The target is the BRCT domain of DNA ligase from Petrotoga mobilis.

Target sequence: KLEGPLKGLVICQTGALSKMTRQEFAEYVESKGGTFSENVTKKTNILVVGENPGSKLDKAQSYGITIMSEEEFFDKYGES

Starting nanobody, numbered sequentially along its chain: QVQLQESGGGLVQPGGSLRLSCAASGLTSSINLASWYRQAPGKERELVATTLFSIGYTQYADSVKGRFTISRDNAKNTVSLQMNSLKPEDTAVYYCNLWALEGYYQLSYWGQGTQVTVSS

The two are predicted to dock like this:
Amino acid sequence: KLEGPLKGLVICQTGALSKMTRQEFAEYVESKGGTFSENVTKKTNILVVGENPGSKLDKAQSYGITIMSEEEFFDKYGES
Amino acid sequence: QVQLQESGGGLVQPGGSLRLSCAASGLTSSINLASWYRQAPGKERELVATTLFSIGYTQYADSVKGRFTISRDNAKNTVSLQMNSLKPEDTAVYYCNLWALEGYYQLSYWGQGTQVTVSS
Repeated sequence: KLEGPLKGLVICQTGALSKMTRQEFAEYVESKGGTFSENVTKKTNILVVGENPGSKLDKAQSYGITIMSEEEFFDKYGES
Repeated sequence: QVQLQESGGGLVQPGGSLRLSCAASGLTSSINLASWYRQAPGKERELVATTLFSIGYTQYADSVKGRFTISRDNAKNTVSLQMNSLKPEDTAVYYCNLWALEGYYQLSYWGQGTQVTVSS
């Protein structure tokens, strides 16, 4: 958990991802050195948005948190 | 420098329509999210509409659903808000908020606001 491209990042999810379940995404984040958060807080670095997002999107906007679609996120932090 | 210019505000009678536009200049990256906010005197700024372009998601405040439509004009980096069936309670300064994804982080830009006044 101390190593990887997500080291030091707190990641949250809203909406359904096409590539994996929420549990799988949480495990992915942790395996790459990040911290998966169930809720958006001011400590959150990135909100990853899938289909039919909920209220977390509004919170992320209000806190100035980086918002990425699933595709945008894996483009930057995924392995090719 | 990135600069946002809002236009289309003005005075309109109840039941009328206005189309607001927000044009960005100086951006070197793609806008992935756009929002319109409004703030009436003595009230907090409130979200009116949001669209996340990469997944086609759009959401409106309940108070404007069915009356307002957020869209991107054919010219890139231009976002519009079509406001129909306007009511006095829609009177506010309207602000455009654009978010651009620049590599690993996102930057948010605000316009200076355009006044919309709905009064008979």

Every structure and effect described here comes from a computer model's assessment of the interface, and none is measured.

## Mutant 1: Y57E

We begin in the binder's CDR2 with Y57E, replacing a tyrosine that rests against the target's Pro53 and Leu57. The mutation is predicted to destabilize the complex severely, so the starting design remains the running best. The model cannot place this mutant with confidence. A small, charged carboxylate is probably a poor substitute for a ring on this nonpolar patch.

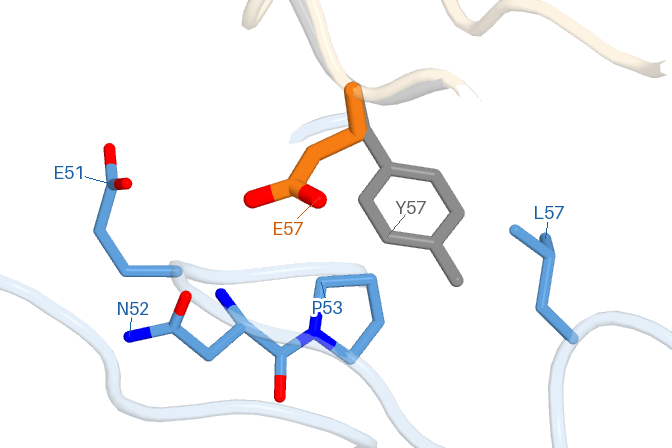
Y57E is laid onto the earlier pose, with the old side chain gray, the new one orange, and target residues Glu51, Asn52, Pro53 and Leu57 blue. The close-ups each come from a single predicted structure, whose polar contacts are dashed; the text counts only contacts that most of the models share.

## Mutant 2: Y57H

Y57H gives the same tyrosine's place, beside target Pro53 and Leu57, to a smaller ring. By the model, this mutant is more likely to bind, and it becomes the running best. His57 stays against Pro53. Elsewhere, binder Thr50 now presses on target Gln61, and binder Gln59 hydrogen-bonds to target Asp58. A compact ring may preserve the proline contact while letting its neighbors settle closer.

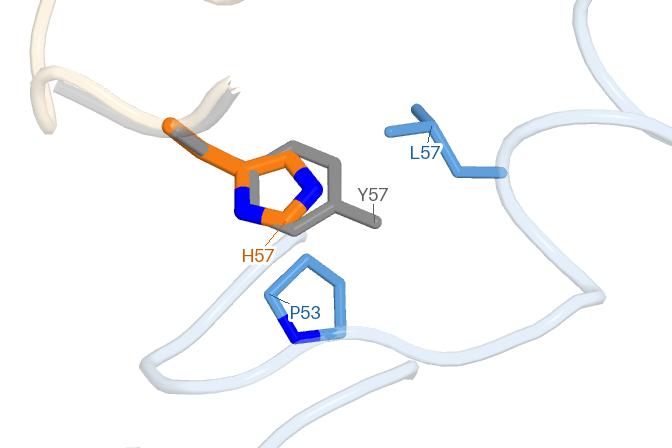
Y57H is shown with the target's Pro53 and Leu57.

## Mutant 3: Q106H

Now to CDR3, where Q106H replaces a glutamine that lies against target Thr66 and hydrogen-bonds to the backbone of Ile67. Predicted binding becomes far less likely, and we keep the glutamine. No reliable arrangement of the two chains emerges. Histidine can form hydrogen bonds too, but its rigid ring may not reach the backbone as a flexible amide does.

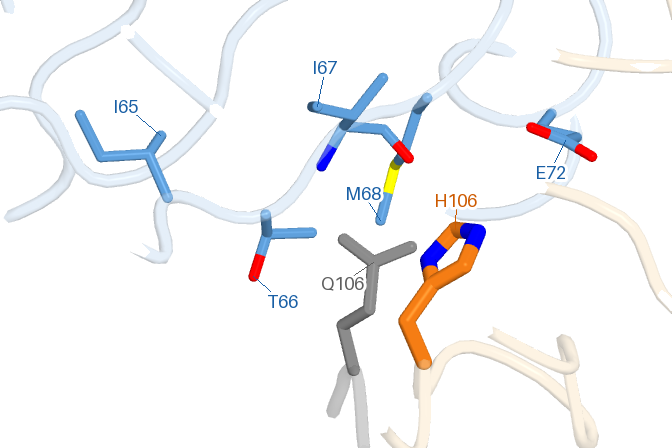
Q106H is overlaid on the earlier pose near target Thr66, Ile67 and Met68.

## Mutant 4: Y104F

Y104F removes the hydroxyl from a CDR3 tyrosine that leans on Lys76 and Tyr77 in a target helix. Predicted stability is essentially unchanged, and the running best keeps its tyrosine. Phenylalanine touches the same residues, which suggests that the ring does the work here and the hydroxyl adds little.

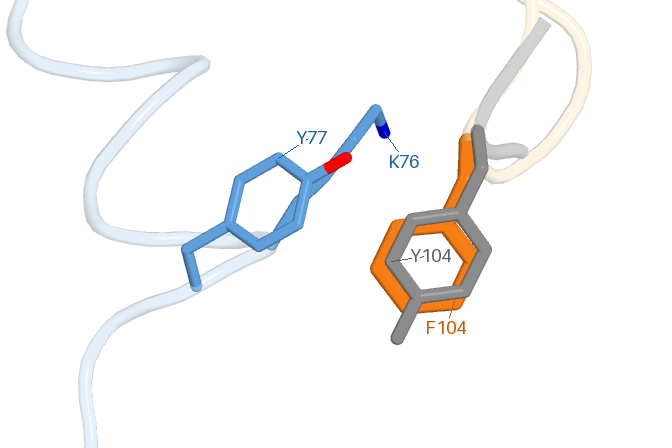
Y104F appears beside the target's Lys76 and Tyr77.

## Mutant 5: T50Y

The binder's Thr50, in CDR2, both touches target Gln61 and hydrogen-bonds to it. T50Y moves the hydroxyl to the end of a long aromatic side chain. The model finds this mutant much less likely to bind than the running best, so threonine stays. With no trustworthy structure to inspect, we can only infer that tyrosine overshoots Gln61 and crowds the interface.

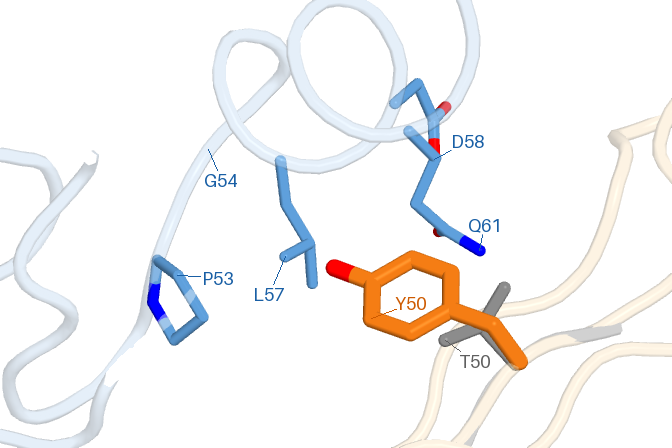
T50Y is laid onto the earlier pose, with target Leu57, Asp58 and Gln61 nearby.

## Mutant 6: S35W

Ser35, in the binder's CDR1, is another hydrogen-bond partner of target Gln61, and S35W makes it a tryptophan. A large destabilization is predicted, and the mutation is dropped. The model is unsure how the chains would meet. The indole probably needs much more room than the serine leaves behind.

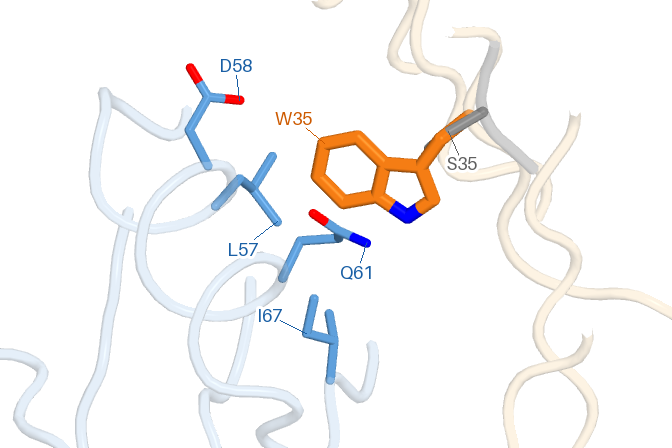
S35W is shown among target Leu57, Asp58, Gln61 and Ile67.

## Mutant 7: L52V

L52V exchanges one hydrophobic residue for another at a CDR2 position that contacts target Val49. This mutant is far less likely to bind, by the model, and the running best stands. Its placement on the target is uncertain. Valine is a carbon shorter and branches closer to the backbone, so it may simply fail to reach Val49.

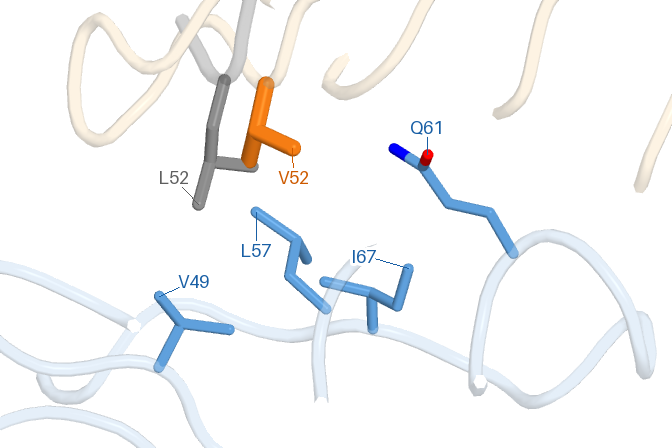
L52V is seen with target Val49, Leu57, Gln61 and Ile67.

## Mutant 8: S35Y

We return to binder Ser35 and its hydrogen bond with target Gln61. S35Y introduces a ring while retaining a hydroxyl. It is predicted to destabilize the complex greatly, so serine remains. Again the model settles on no dependable binding mode. Taken with the tryptophan result, this points to limited space, which a hydroxyl cannot make up for.

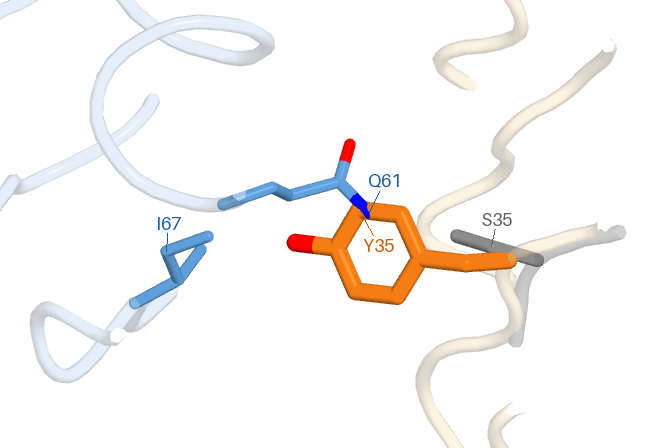
S35Y is superimposed on the earlier pose beside target Gln61 and Ile67.

## Mutant 9: L52M

With L52M, the binder leucine that meets target Val49 becomes an unbranched methionine. The mutation is predicted to stabilize the complex, and it joins Y57H in the running best. Met52 keeps Val49 and also reaches the target's Ile67, Met68 and Ser69, although binder Thr50 loses its packing against target Gln61. Length and flexibility seem to pay here, a reading that also fits the result for the shorter valine.

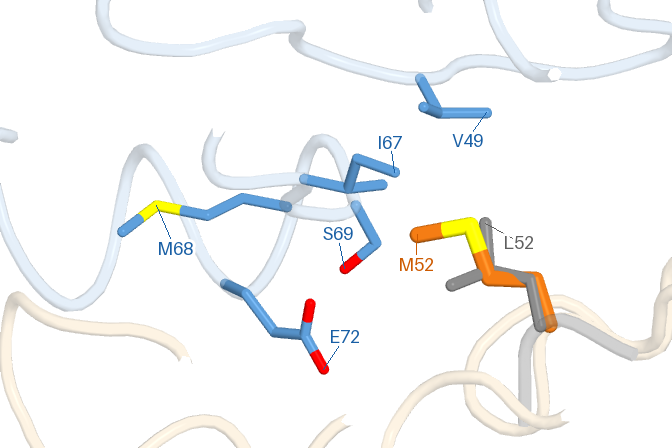
L52M is shown with target Val49, Ile67, Met68, Ser69 and Glu72.

## Mutant 10: L101V

In CDR3, L101V shortens a leucine that sits against the target's Met68 and Glu72. Modelled binding is much less likely than for the running best, and leucine is retained. The prediction is too uncertain to supply new contacts. As at binder position 52, valine plausibly has suitable chemistry but too little reach.

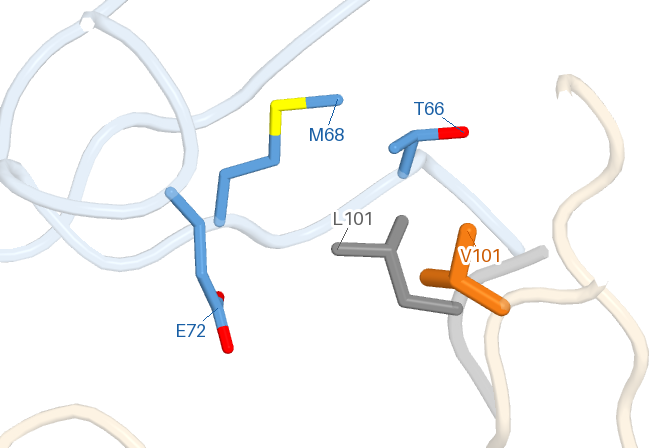
L101V is placed on the earlier pose near target Thr66, Met68 and Glu72.

## Mutant 11: Y104W

Y104W enlarges the binder ring that lies on target Lys76 and Tyr77. The model rates this mutant less likely to bind, so we leave it behind. Trp104 keeps Tyr77, trades Lys76 for target Leu9, and makes a backbone hydrogen bond to target Thr66. Meanwhile, binder Gln106 loses its packing against target Ile67. The larger ring may shift CDR3 at a cost that the new contacts do not repay.

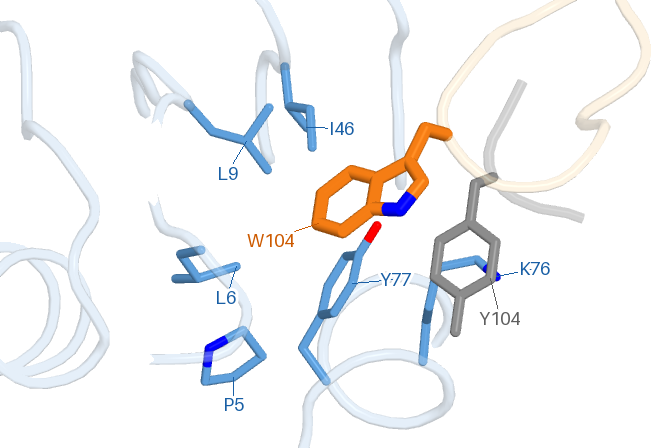
Y104W appears with target residues including Leu9, Lys76 and Tyr77.

## Mutant 12: W99Y

The binder's Trp99, in CDR3, spreads across target Gln61, Gly64 and Ile67, and W99Y substitutes a smaller aromatic. The predicted effect is destabilizing, and the running best keeps tryptophan. Tyr99 only grazes Gln61. It apparently gives up the indole's broad coverage and supplies nothing in exchange.

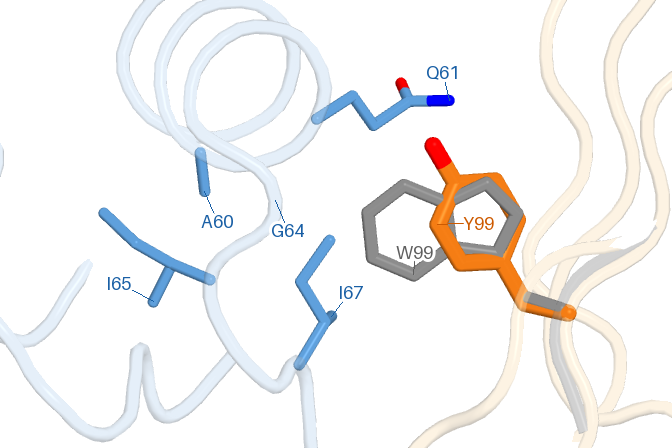
W99Y is shown beside target Gln61, Gly64, Ile65 and Ile67.

## Mutant 13: S54T

S54T adds a methyl group to a CDR2 serine that hydrogen-bonds to target Glu72. By the model, binding is about as likely as before, and the mutation is not carried forward. Thr54 rests against Glu72 without the hydrogen bond, so one modest interaction may be standing in for another.

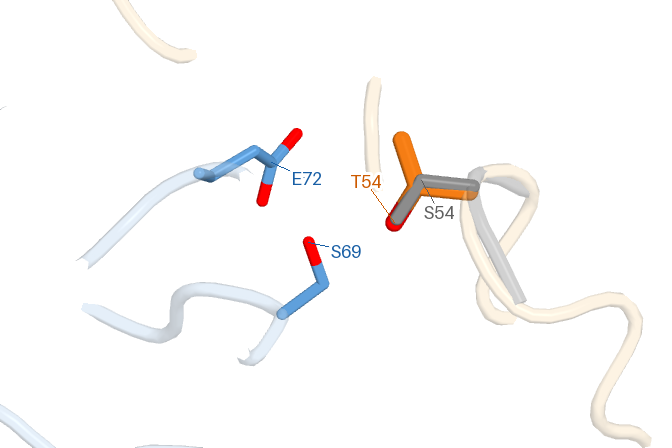
S54T is drawn with the target's Ser69 and Glu72.

## Mutant 14: Q59R

Gln59, in the binder's CDR2, hydrogen-bonds to target Asp58, and Q59R puts a positive charge opposite that acid. The complex is predicted to be about equally stable, so glutamine stays. Arg59 forms a salt bridge with Asp58, lies against it and target Leu57, and hydrogen-bonds to target Gln61. However, binder Leu33 and Gln106 both lose their packing on target Ile67. The local gains may be cancelled by these losses elsewhere.

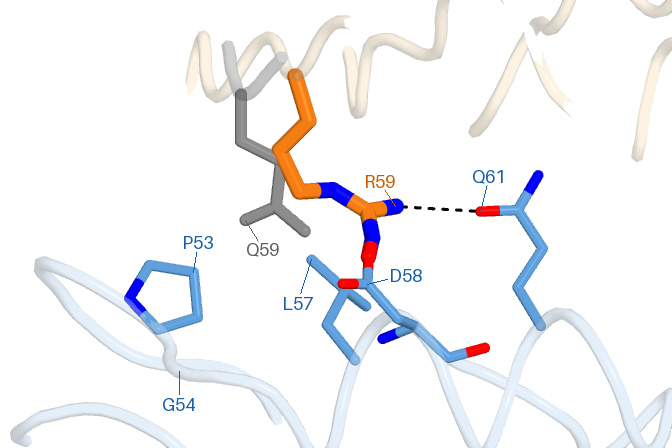
Q59R is shown near target Leu57, Asp58 and Gln61.

## Mutant 15: T50P

T50P puts proline in place of the binder threonine that hydrogen-bonds to target Gln61. The model predicts a sharp loss of stability, and the running best is unchanged. Pro50 only brushes target Asp58 and Gln61. Binder Ser35 also loses its hydrogen bond to Gln61, and binder Gln59 its bond to Asp58. Proline has no hydroxyl and constrains the backbone, which probably unsettles this whole polar network.

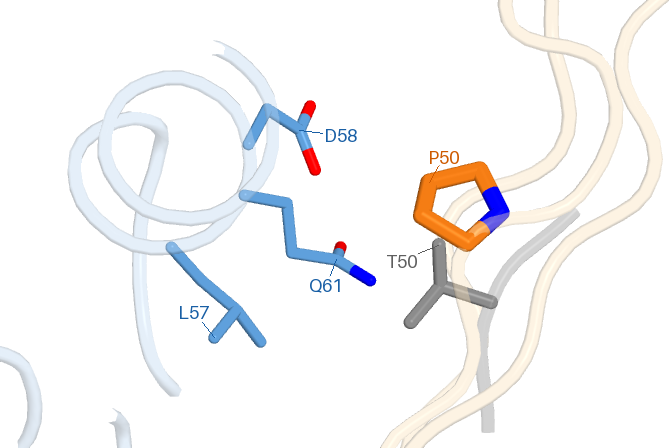
T50P is seen with target Leu57, Asp58 and Gln61.

## Mutant 16: G103S

G103S gives a small side chain to a CDR3 glycine in only glancing contact with target Met68 and Lys76. The predicted effect is neutral, and we keep glycine. Serine skims the same residues just as lightly, suggesting that neither amino acid contributes much to the interface here.

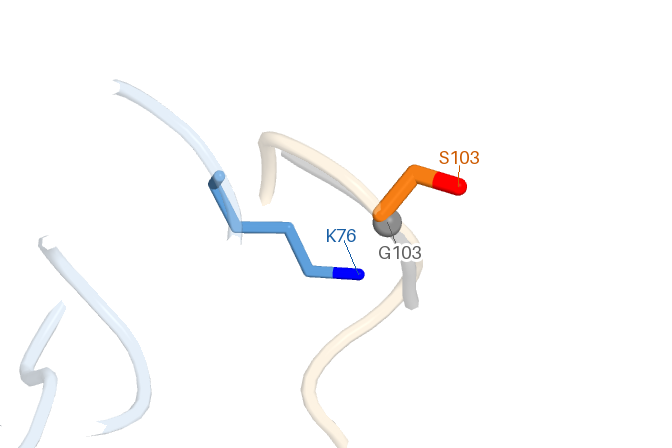
G103S appears next to the target's Lys76.

## Mutant 17: W99R

W99R replaces the binder tryptophan covering target Gln61, Gly64 and Ile67 with a long, charged side chain. This mutant is more likely to bind, by the model, and becomes the running best. Arg99 lies along Gln61 and hydrogen-bonds to the target backbone at Gln61 and Ile65. Binder Asn32 gains packing against target Glu72, binder Thr50 regains it against Gln61, and binder Gln59 adds a hydrogen bond to the backbone of target Gly54. Unlike tyrosine, arginine seems to repay the lost aromatic surface by donating hydrogen bonds to exposed carbonyls near the end of a helix.

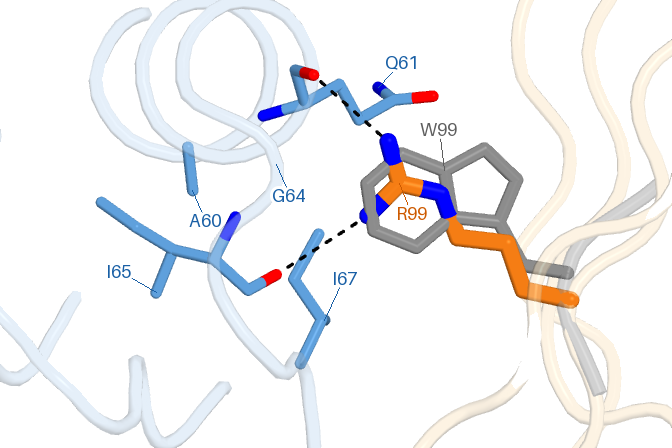
W99R is shown with target Ala60, Gln61, Gly64, Ile65 and Ile67.

## The resulting design

The best design overall carries L52M/Y57H/W99R. The model finds it far more likely to bind than the starting nanobody and is confident about its interface.

Final sequence: QVQLQESGGGLVQPGGSLRLSCAASGLTSSINLASWYRQAPGKERELVATTMFSIGHTQYADSVKGRFTISRDNAKNTVSLQMNSLKPEDTAVYYCNLRALEGYYQLSYWGQGTQVTVSS

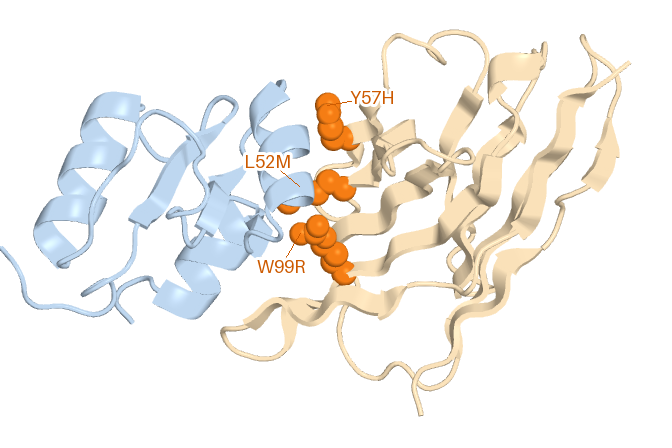
The whole final complex has the target in pale blue and the binder in pale orange, with the side chains of L52M/Y57H/W99R as orange spheres.

So what does this target want from a binder? Around target Gln61, the predictions favor small hydrogen-bonding side chains, the binder's Ser35 and Thr50, with Leu33 packed alongside and Arg99 reaching the target backbone. They also favor keeping the amides of binder Asn32 and Gln106, which hydrogen-bond to the backbone of target Ile67, although Asn32 and Leu33 are untested by mutation.

For packing, the model prefers a long, flexible methionine at binder position 52, spanning target Val49 and Ile67 to Ser69, and leucine at 101 against target Met68 and Glu72. It favors a compact histidine ring at binder position 57 on target Pro53, and either tyrosine or phenylalanine at 104 on target Lys76 and Tyr77. Binder positions 54, 59 and 103 accept the mutations tried without a predicted gain, even when a salt bridge forms.

In the binder, the predictions argue against bulky aromatics at 35 or 50, proline at 50, valine at 52 or 101, glutamate at 57 and histidine at 106. Tyrosine at 99 and tryptophan at 104 carry smaller but clear predicted costs. Throughout, the model tends to favor side chains that reach their partners while leaving the neighboring hydrogen bonds intact.